# Side-chain preferences of a nanobody designed against a YwqK family antitoxin

The target is a YwqK family antitoxin from a Flavobacteriales bacterium. Its site consists mainly of β-strands and adjoining loops, mixing hydrophobic and charged side chains.

Target sequence: MKVIILSIALFTAVSLSAQDATGTKYNADGSVHSTCVIEGDHVWVTEYYSDGSVKEKGSYYRTLPDGPWERYDASGDLVVRGYFRQGRRDGRWQFFKTTDGGQMELYYETGVMVSGERYNAGGEVVEKR

The binder is a 118-residue nanobody (VHH) that approaches the site with all three CDR loops and part of its framework.

Starting sequence: QVQLQESGGGLVQAGGSLRLSCAASGYISSINFMGWYRQAPGKEREFVAAIIFAGLTNYADSVKGRFTISRDNAKNTVYLQMNSLKPEDTAVYYCAAFTGGIGYTTYWGQGTQVTVSS

Structure prediction before any mutation:
Amino acid sequence: MKVIILSIALFTAVSLSAQDATGTKYNADGSVHSTCVIEGDHVWVTEYYSDGSVKEKGSYYRTLPDGPWERYDASGDLVVRGYFRQGRRDGRWQFFKTTDGGQMELYYETGVMVSGERYNAGGEVVEKR
Amino acid sequence: QVQLQESGGGLVQAGGSLRLSCAASGYISSINFMGWYRQAPGKEREFVAAIIFAGLTNYADSVKGRFTISRDNAKNTVYLQMNSLKPEDTAVYYCAAFTGGIGYTTYWGQGTQVTVSS
């Protein structure tokens, strides 16, 4: 990484704000529903539970989901992780805390599930597709 | 379910202006983003402009400074003001609405033709 970007923490904060726009959407009770940051063609969005903990976060490229996405339950535990490319699921999608306490991994190519595995709470494969 | 109705397309000479409208109806509380895409014959549908919650906007490089997207929340309508039109802007323009998130869903309008003659 170039020293110019990292050499002055105050300058990096100013540099980011010069190109970013931010927004907040509120619930009816006045609490924060979600926040966003626009950086070029990307929009980074975080959605919250009513207590302020993160519910879901990810990014859009020109209105289409793109890049990594994560969802959490109300206790703060990760329950979904996956990737989008141009609005379609792509790559590995992980679902945690499934019915028996296990997890599921699905693999997508351009929005089409091409394979998948389900694991029990002990981490053993109990189903393959 | 969300329904989108575009209007305002037509034929215009180069250098002219048009204003497109997109009225949303149905379960509109689920919409996070609204925007415009366009598709010329033989080409892929391409992004034009979007307006997101909090009123922030984003534009394709090819239309920056010429097109303006805006929203009338009372009418649930999004507008695309297109100025300094070029023959290259000729396309079917589609309104789109997006629910966002991991359960992401896209709604499309039927499209409205914009033709810019030289």
């Amino acid at each position: 990484m170039k020293v110019i970007i990292l050499s002055i923490a105050l300058f990096t904060a100013v540099s980011l704000s010069a190109q970013d726009a931010t927004g907040t959407k509120y619930n009816a009770d006045g609490s924060v529903h979600s926040t966003c940051v626009i950086e070029g063609d990307h929009v980074w969005v975080t959605e919250y539970y009513s207590d302020g903990s993160v519910k879901e976060k990810g990014s859009y490229y020109r209105t289409l989901p793109d890049g990594p996405w994560e969802r959490y339950d109300a206790s703060g535990d990760l329950v979904v992780r996956g990737y989008f490319r141009q609005g379609r699921r792509d790559g590995r999608w992980q679902f945690f805390k499934t019915t028996d306490g296990g997890q599921m991994e699905l693999y997508y190519e351009t929005g089409v599930m091409v394979s998948g595995e389900r694991y029990n709470a002990g981490g053993e494969v109990v189903e393959k597709r | 379910q969300v329904q989108l109705q575009e209007s305002g397309g037509g034929l215009v000479q180069a250098g002219g202006s048009l204003r497109l409208s997109c009225a949303a109806s149905g379960y509109i509380s689920s919409i996070n983003f609204m925007g415009w895409y366009r598709q010329a014959p033989g080409k892929e549908r391409e992004f034009v402009a979007a307006i997101i919650f909090a009123g922030l906007t984003n534009y394709a490089d090819s239309v920056k400074g010429r097109f303006t997207i805006s929203r009338d929340n009372a009418k649930n309508t999004v507008y695309l003001q297109m100025n300094s039109l070029k023959p290259e802007d000729t396309a079917v323009y589609y309104c789109a609405a997006f629910t966002g998130g991991i359960g992401y869903t896209t709604y499309w309008g039927q499209g409205t033709q914009v033709t810019v003659s030289s």

All structures and binding effects here are computed predictions, not experimental measurements. Numbering is sequential along each chain rather than by an antibody scheme. Each step makes substitutions in the nanobody and is compared with the parent sequence, the best design up to that point.

1. Asn32 to Lys, Leu56 to Ile and Ile102 to Leu alter all three CDRs. Asn32 hydrogen-bonds to target Lys25, Leu56 rests on target Ala21, Thr22 and Ile38, and Ile102 contacts a target patch of Glu56, Trp69, Glu70, Arg71, Val80 and Trp93. The combination is predicted to be neutral and is not kept. Lys32 forms a salt bridge with target Glu47, but Ile56 retains only Ile38 and Leu102 loses Glu70, so gains and losses may cancel.

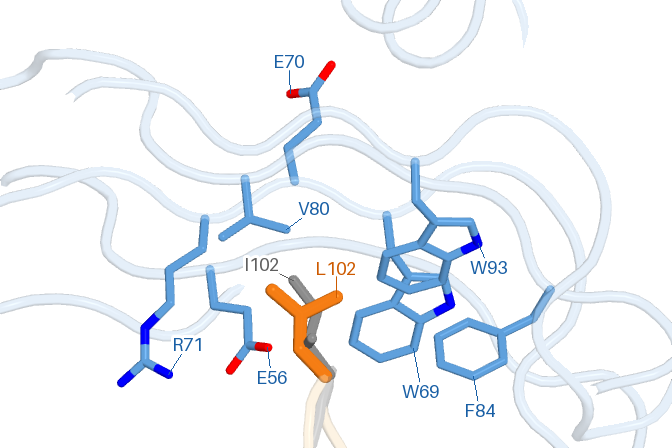
Ile102 to Leu, with the old side chain in gray, the new in orange and target residues, including Trp69, Val80 and Trp93, in blue. These views use one predicted model apiece and draw its polar contacts as dashes; the text counts only contacts that most of the models share.

2. Asn58 to Leu replaces a CDR2 residue that only grazes target Gly40 and Asp41. The modelled interaction gets stronger, and Leu58 enters the parent sequence. It packs against target Ile38, Val43 and Arg62, probably burying nonpolar surface that the polar amide left unused.

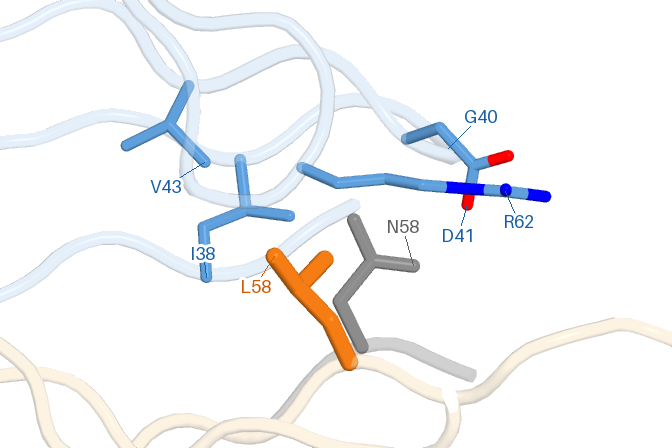
Asn58 to Leu near target Ile38, Val43 and Arg62.

3. Phe98 to His, Gly101 to Ser and Ile102 to Leu all fall in CDR3. Phe98 lies against target Thr63, the Gly101 backbone hydrogen-bonds to target Tyr60, and Ile102 occupies the Trp69 patch. This variant is a poorer predicted binder and is dropped. His98 adds a hydrogen bond to Thr63, but Ser101 loses the Tyr60 bond and Leu102 no longer packs on target Glu56, suggesting a less snug loop.

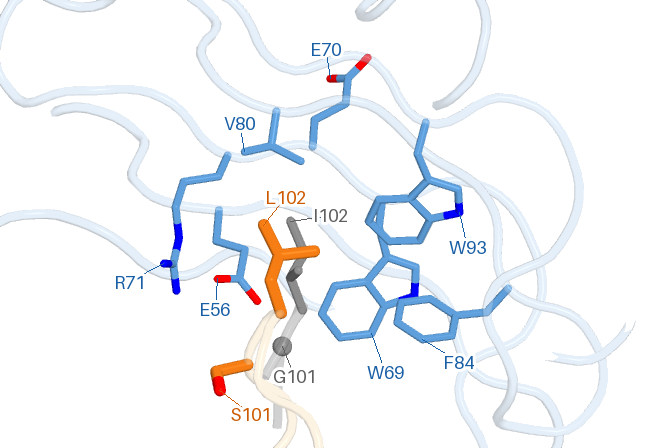
Ile102 to Leu and Gly101 to Ser near target Glu56, Trp69 and Trp93.

4. Asn32 to Arg, Phe53 to Trp, Ala54 to Ile and Gly103 to Asp come together. Asn32 now only brushes target Lys25, Phe53 covers target residues including Lys25, Ser34, Cys36 and Val45, Ala54 meets target Gly23, and Gly103 has no steady partner. The set is predicted to be beneficial, and all four join the parent sequence. Arg32 and Asp103 form salt bridges with target Glu47 and Arg71, respectively. Trp53 hydrogen-bonds to Ser34, and Ile54 extends to Lys25 and Cys36. Charge pairing and fuller packing plausibly outweigh the loss of Ile102's backbone bond to target Glu56, though no substitution can be credited individually.

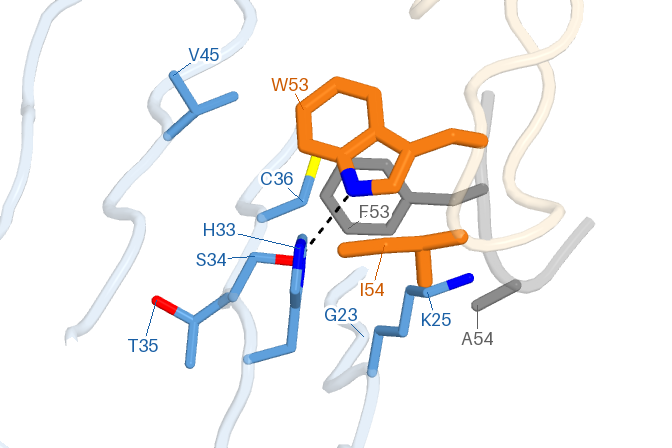
Phe53 to Trp and Ala54 to Ile beside target Gly23, Lys25, Ser34 and Cys36.

5. Leu56 to Tyr, Phe98 to Tyr and Ile102 to Ala replace side chains contacting target Ala21, Thr22, Cys36 and Ile38, target Thr63, and the Trp69 patch, respectively. The modelled interaction gets much weaker, so the parent sequence stands. The nanobody shifts, with Tyr98 reaching target Tyr60, Pro65 and Trp69, Tyr56 keeping only Ala21 and Ile38, and Trp53 leaving target Ser34. Ala102 makes almost no contact and is probably too small to anchor CDR3.

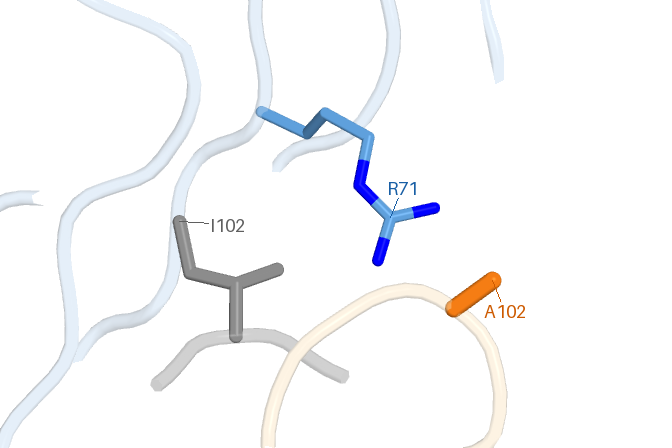
Ile102 to Ala near target Arg71, with the old binder laid onto the new pose.

6. Phe98 to Met alone changes the CDR3 side chain resting on target Thr63. The predicted effect is neutral, and the parent sequence is unchanged. Methionine makes the same contact, suggesting that an aromatic ring is unnecessary here.

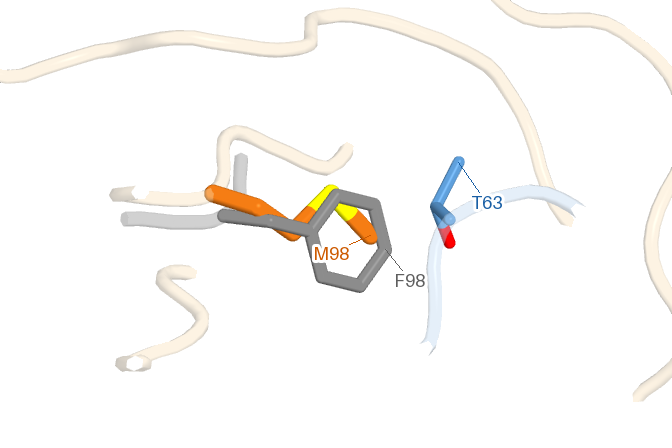
Phe98 to Met beside target Thr63.

7. Thr57 to Val, Gly101 to Val and Tyr104 to Leu are next. Thr57 skims target Gln19 and Ile38, and Gly101 bonds to target Tyr60. Tyr104 packs on target Leu64 and Pro65 and hydrogen-bonds to the target Thr63 backbone. The result is a far poorer predicted binder and is discarded. In a shifted pose, Val101 presses on target Tyr60, Pro65, Trp69 and Phe84, while Leu104 meets only Phe84. Leucine lacks tyrosine's hydroxyl, and the added bulk at 101 may displace the loop.

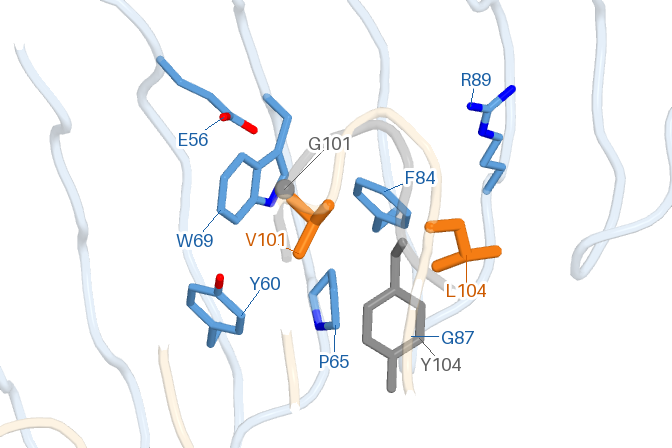
Gly101 to Val and Tyr104 to Leu among target Tyr60, Pro65, Trp69 and Phe84.

8. Met34 to Val changes a CDR1 residue with no steady target contact. It is predicted to be neutral and is not adopted. Valine also stays clear of the target, which probably explains the indifference.

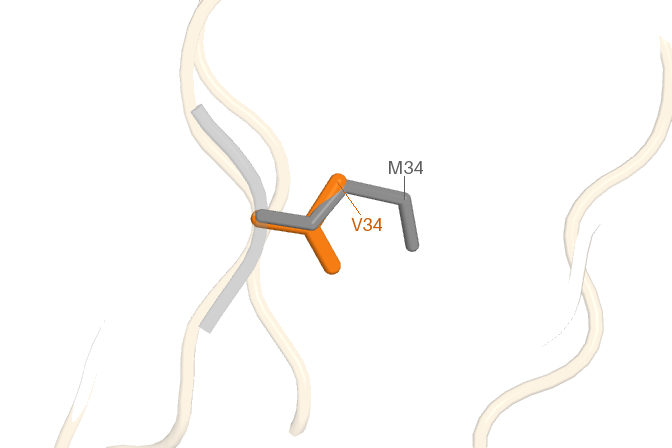
Met34 to Val, with no target residue close enough to be drawn.

9. Ile52 to Thr, Phe98 to Met and Thr99 to Val span CDR2 and CDR3. Ile52 touches target Cys36, Ile38 and Val43, Phe98 touches target Thr63, and Thr99 has no stable contact. This is a better predicted binder and becomes the parent sequence. Thr52 keeps only Cys36, Met98 keeps Thr63, and Val99 still has no partner. Elsewhere, Arg32 gains a salt bridge with target Glu56 and a hydrogen bond to target Tyr60, which Gly101 releases, and Phe33 reaches Val43. Since Met98 alone was neutral, the other substitutions may help the loops settle, although their own contacts do not explain the gain.

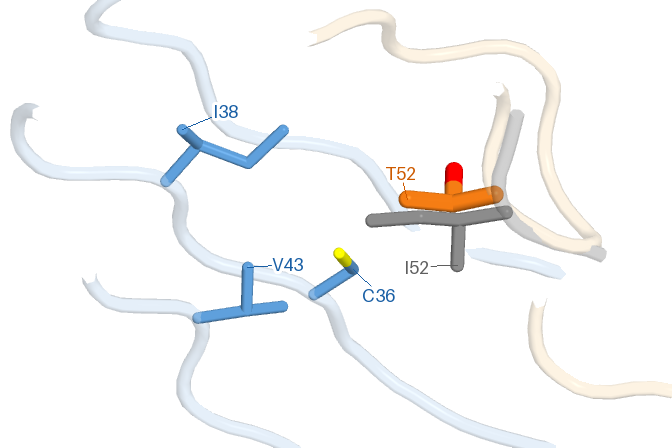
Ile52 to Thr beside target Cys36, Ile38 and Val43.

10. Phe33 to Val, Trp53 to Met, Leu56 to Met and Met98 to Tyr are combined. On the target, Phe33 covers Val43, Tyr60 and Thr63, Trp53 covers Ser34, Cys36 and Val45, Leu56 spans Ala21, Thr22, Cys36 and Ile38, and Met98 meets Thr63. The set is predicted to be strongly deleterious and is dropped. Met56 preserves its contacts, but Val33 loses Val43 and Met53 touches only target Lys25. Tyr98 spreads onto target Leu64 and Pro65 as Tyr104 loses Leu64 and its Thr63 bond. Both the missing rings and crowding at 98 may contribute.

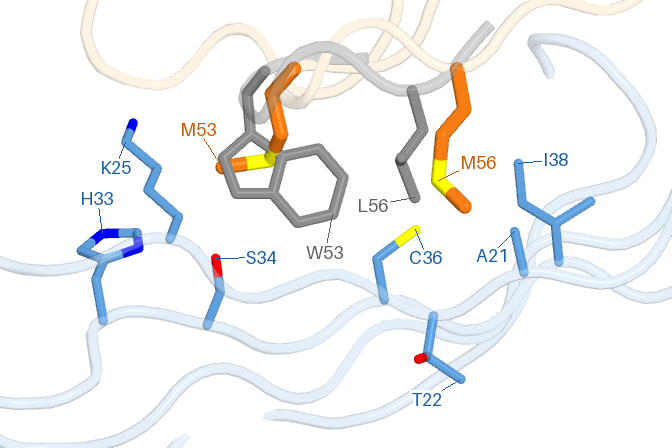
Leu56 to Met and Trp53 to Met near target Ala21, Lys25, Ser34 and Ile38.

11. Phe33 to Thr, Ala50 to Gly, Thr57 to Val and Ile102 to Met replace the ring over target Val43, Tyr60 and Thr63, two residues making glancing contact, and the occupant of the Trp69 patch. The modelled interaction weakens sharply, and none is retained. Met102 reproduces isoleucine's packing, while Gly50 and Val57 remain peripheral. Thr33 hardly reaches Thr63, and the hydrogen bonds from Gly100 to Tyr60 and from Tyr104 to Thr63 disappear. Loss of the Phe33 ring is the likeliest cause.

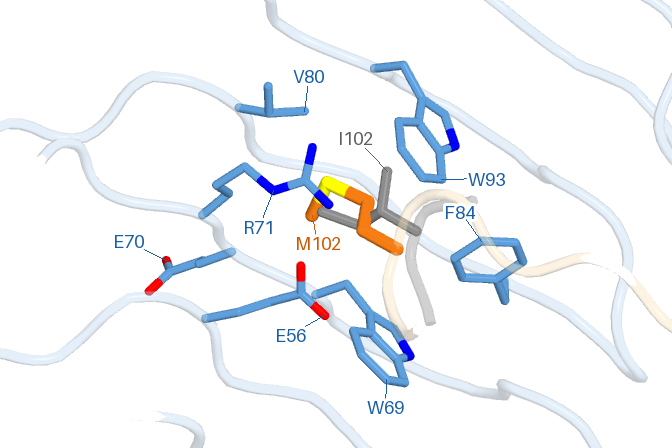
Ile102 to Met against target Trp69, Arg71, Val80 and Trp93.

12. Ala50 to Gln, Asp103 to Trp and Tyr104 to Leu alter a faint contact with target Thr63, the salt bridge to target Arg71, and the tyrosine bonded to the Thr63 backbone. The variant is a much poorer predicted binder and is set aside. Gln50 now bonds to that backbone, but Trp103 finds little to touch and Leu104 only packs on target Pro65 and Gly87. The new bond apparently cannot offset the polar contacts lost from CDR3.

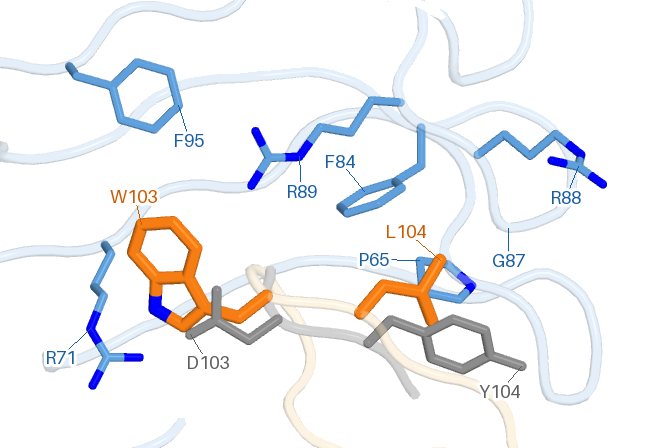
Tyr104 to Leu and Asp103 to Trp near target Pro65, Arg71, Gly87 and Arg89.

13. Arg32 to Tyr, Thr52 to Gln, Gly101 to Tyr and Ile102 to Tyr are introduced together. Arg32 pairs with target Glu47 and Glu56, Thr52 touches target Cys36, Gly101 lies loosely near target Tyr60, and Ile102 fills the Trp69 patch. The set is predicted to be highly deleterious and is discarded. No reliable pose emerges, so new contacts cannot be assigned. Lost charge pairing and crowding by two adjacent rings are only possible explanations.

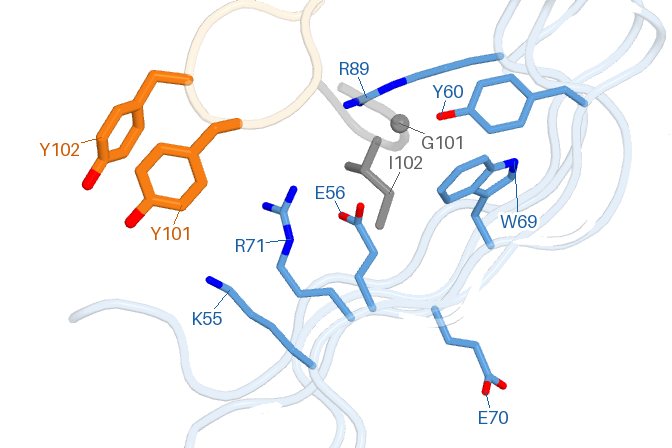
Ile102 to Tyr and Gly101 to Tyr near target Glu56, Tyr60 and Trp69, with the variant laid onto the earlier design's pose.

14. Met98 to Tyr, Asp103 to Glu and Tyr104 to Asp change the CDR3 partners of target Thr63, Arg71 and the Thr63 to Pro65 loop, respectively. The modelled interaction becomes far weaker, leaving the parent sequence in place. Tyr98 hydrogen-bonds to Thr63, and Glu103 keeps the Arg71 bridge but approaches the like charge of target Glu56. Asp104 loses the backbone bond and lies against nonpolar target Pro65 and Phe84. Both acids appear badly placed.

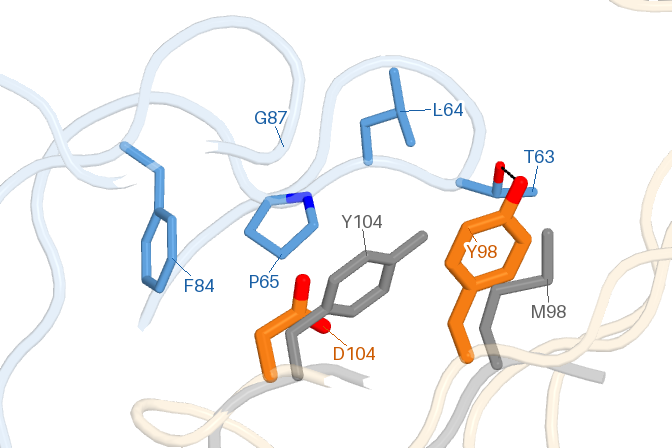
Tyr104 to Asp and Met98 to Tyr near target Thr63, Leu64, Pro65 and Phe84.

15. Ile54 to Tyr, Leu56 to Ser, Met98 to Ser and Ile102 to His replace four nonpolar side chains. The first two cover target residues including Gly23, Cys36 and Ile38, and the others contact target Thr63 and the Trp69 patch. A far poorer predicted binder results and is not kept. The pose moves, with Tyr54 taking over Trp53's bond to target Ser34 and Ser98 bonding to the Thr63 backbone. Ser56 and His102 nearly lose contact, suggesting that the new hydrogen bonds cannot replace hydrophobic packing.

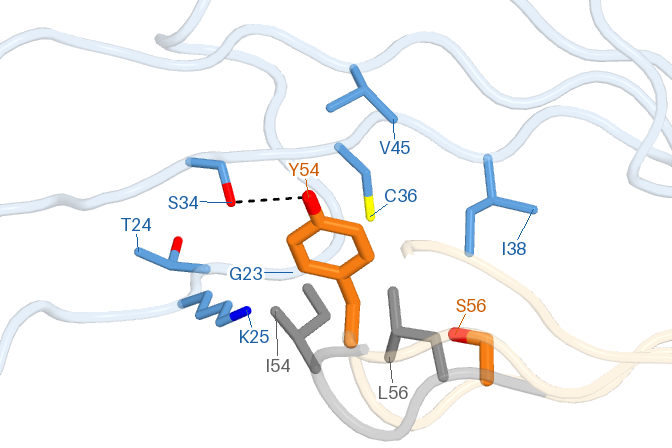
Ile54 to Tyr and Leu56 to Ser near target Gly23, Ser34, Cys36 and Ile38.

16. Leu56 to Ile, Gly100 to Asp, Ile102 to Gln and Asp103 to Glu affect the packing around target Ile38, a backbone bond to target Tyr60, the Trp69 patch and the salt bridge to target Arg71, respectively. The set is predicted to be strongly deleterious and is dropped. Ile56 covers fewer residues, Asp100 sits near acidic target Glu47, Gln102 leaves the patch, and Glu103 forms no bridge. Repulsion and lost hydrophobic burial probably act together.

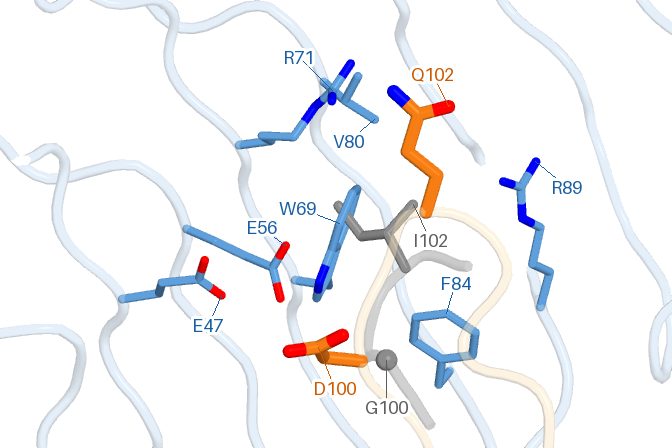
Ile102 to Gln and Gly100 to Asp near target Glu47, Glu56, Trp69 and Arg71.

The best design is the parent sequence established in step 9. It carries Arg32, Thr52, Trp53, Ile54, Leu58, Met98, Val99 and Asp103, has a confidently modelled interface, and is a far better predicted binder than the starting nanobody.

Final sequence: QVQLQESGGGLVQAGGSLRLSCAASGYISSIRFMGWYRQAPGKEREFVAAITWIGLTLYADSVKGRFTISRDNAKNTVYLQMNSLKPEDTAVYYCAAMVGGIDYTTYWGQGTQVTVSS

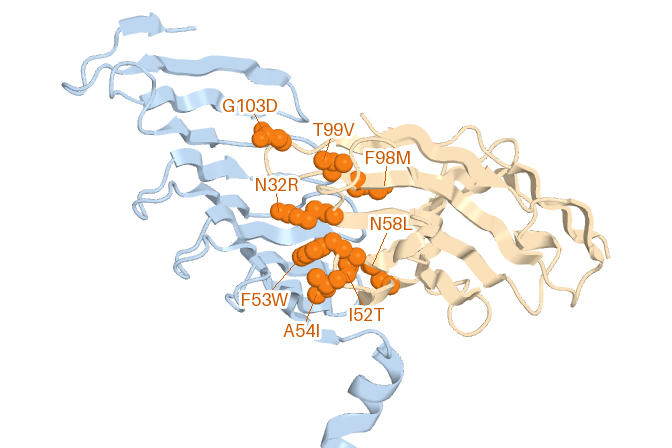
The final complex, with the target in pale blue, the binder in pale orange and side chains that differ from the start as orange spheres.

The predictions favor hydrophobic packing in two regions. In CDR2, Trp53, Ile54 and Leu56 cover the target strands around Cys36, while leucine at 58, the only benefit isolated by a single substitution, lies against target Arg62. In CDR3, position 102 suits a medium-sized nonpolar side chain against target Trp69, Val80 and Trp93, with leucine and methionine making much the same contacts as isoleucine. Between these regions, the aromatic Phe33 and Tyr104 hold the target segment from Tyr60 to Pro65, supported by framework Tyr37 and Phe47 and by methionine or phenylalanine at 98. The favored charges are arginine at 32, facing target Glu47 and Glu56, and aspartate at 103, facing target Arg71.

The predictions disfavor small or polar residues at 102, removal of the rings at 33, 53 and 104, tyrosine at 98, bulk at 101, and acids close to target Glu47 or Glu56. These cautions come from combined substitutions, so each is less certain than the overall pattern.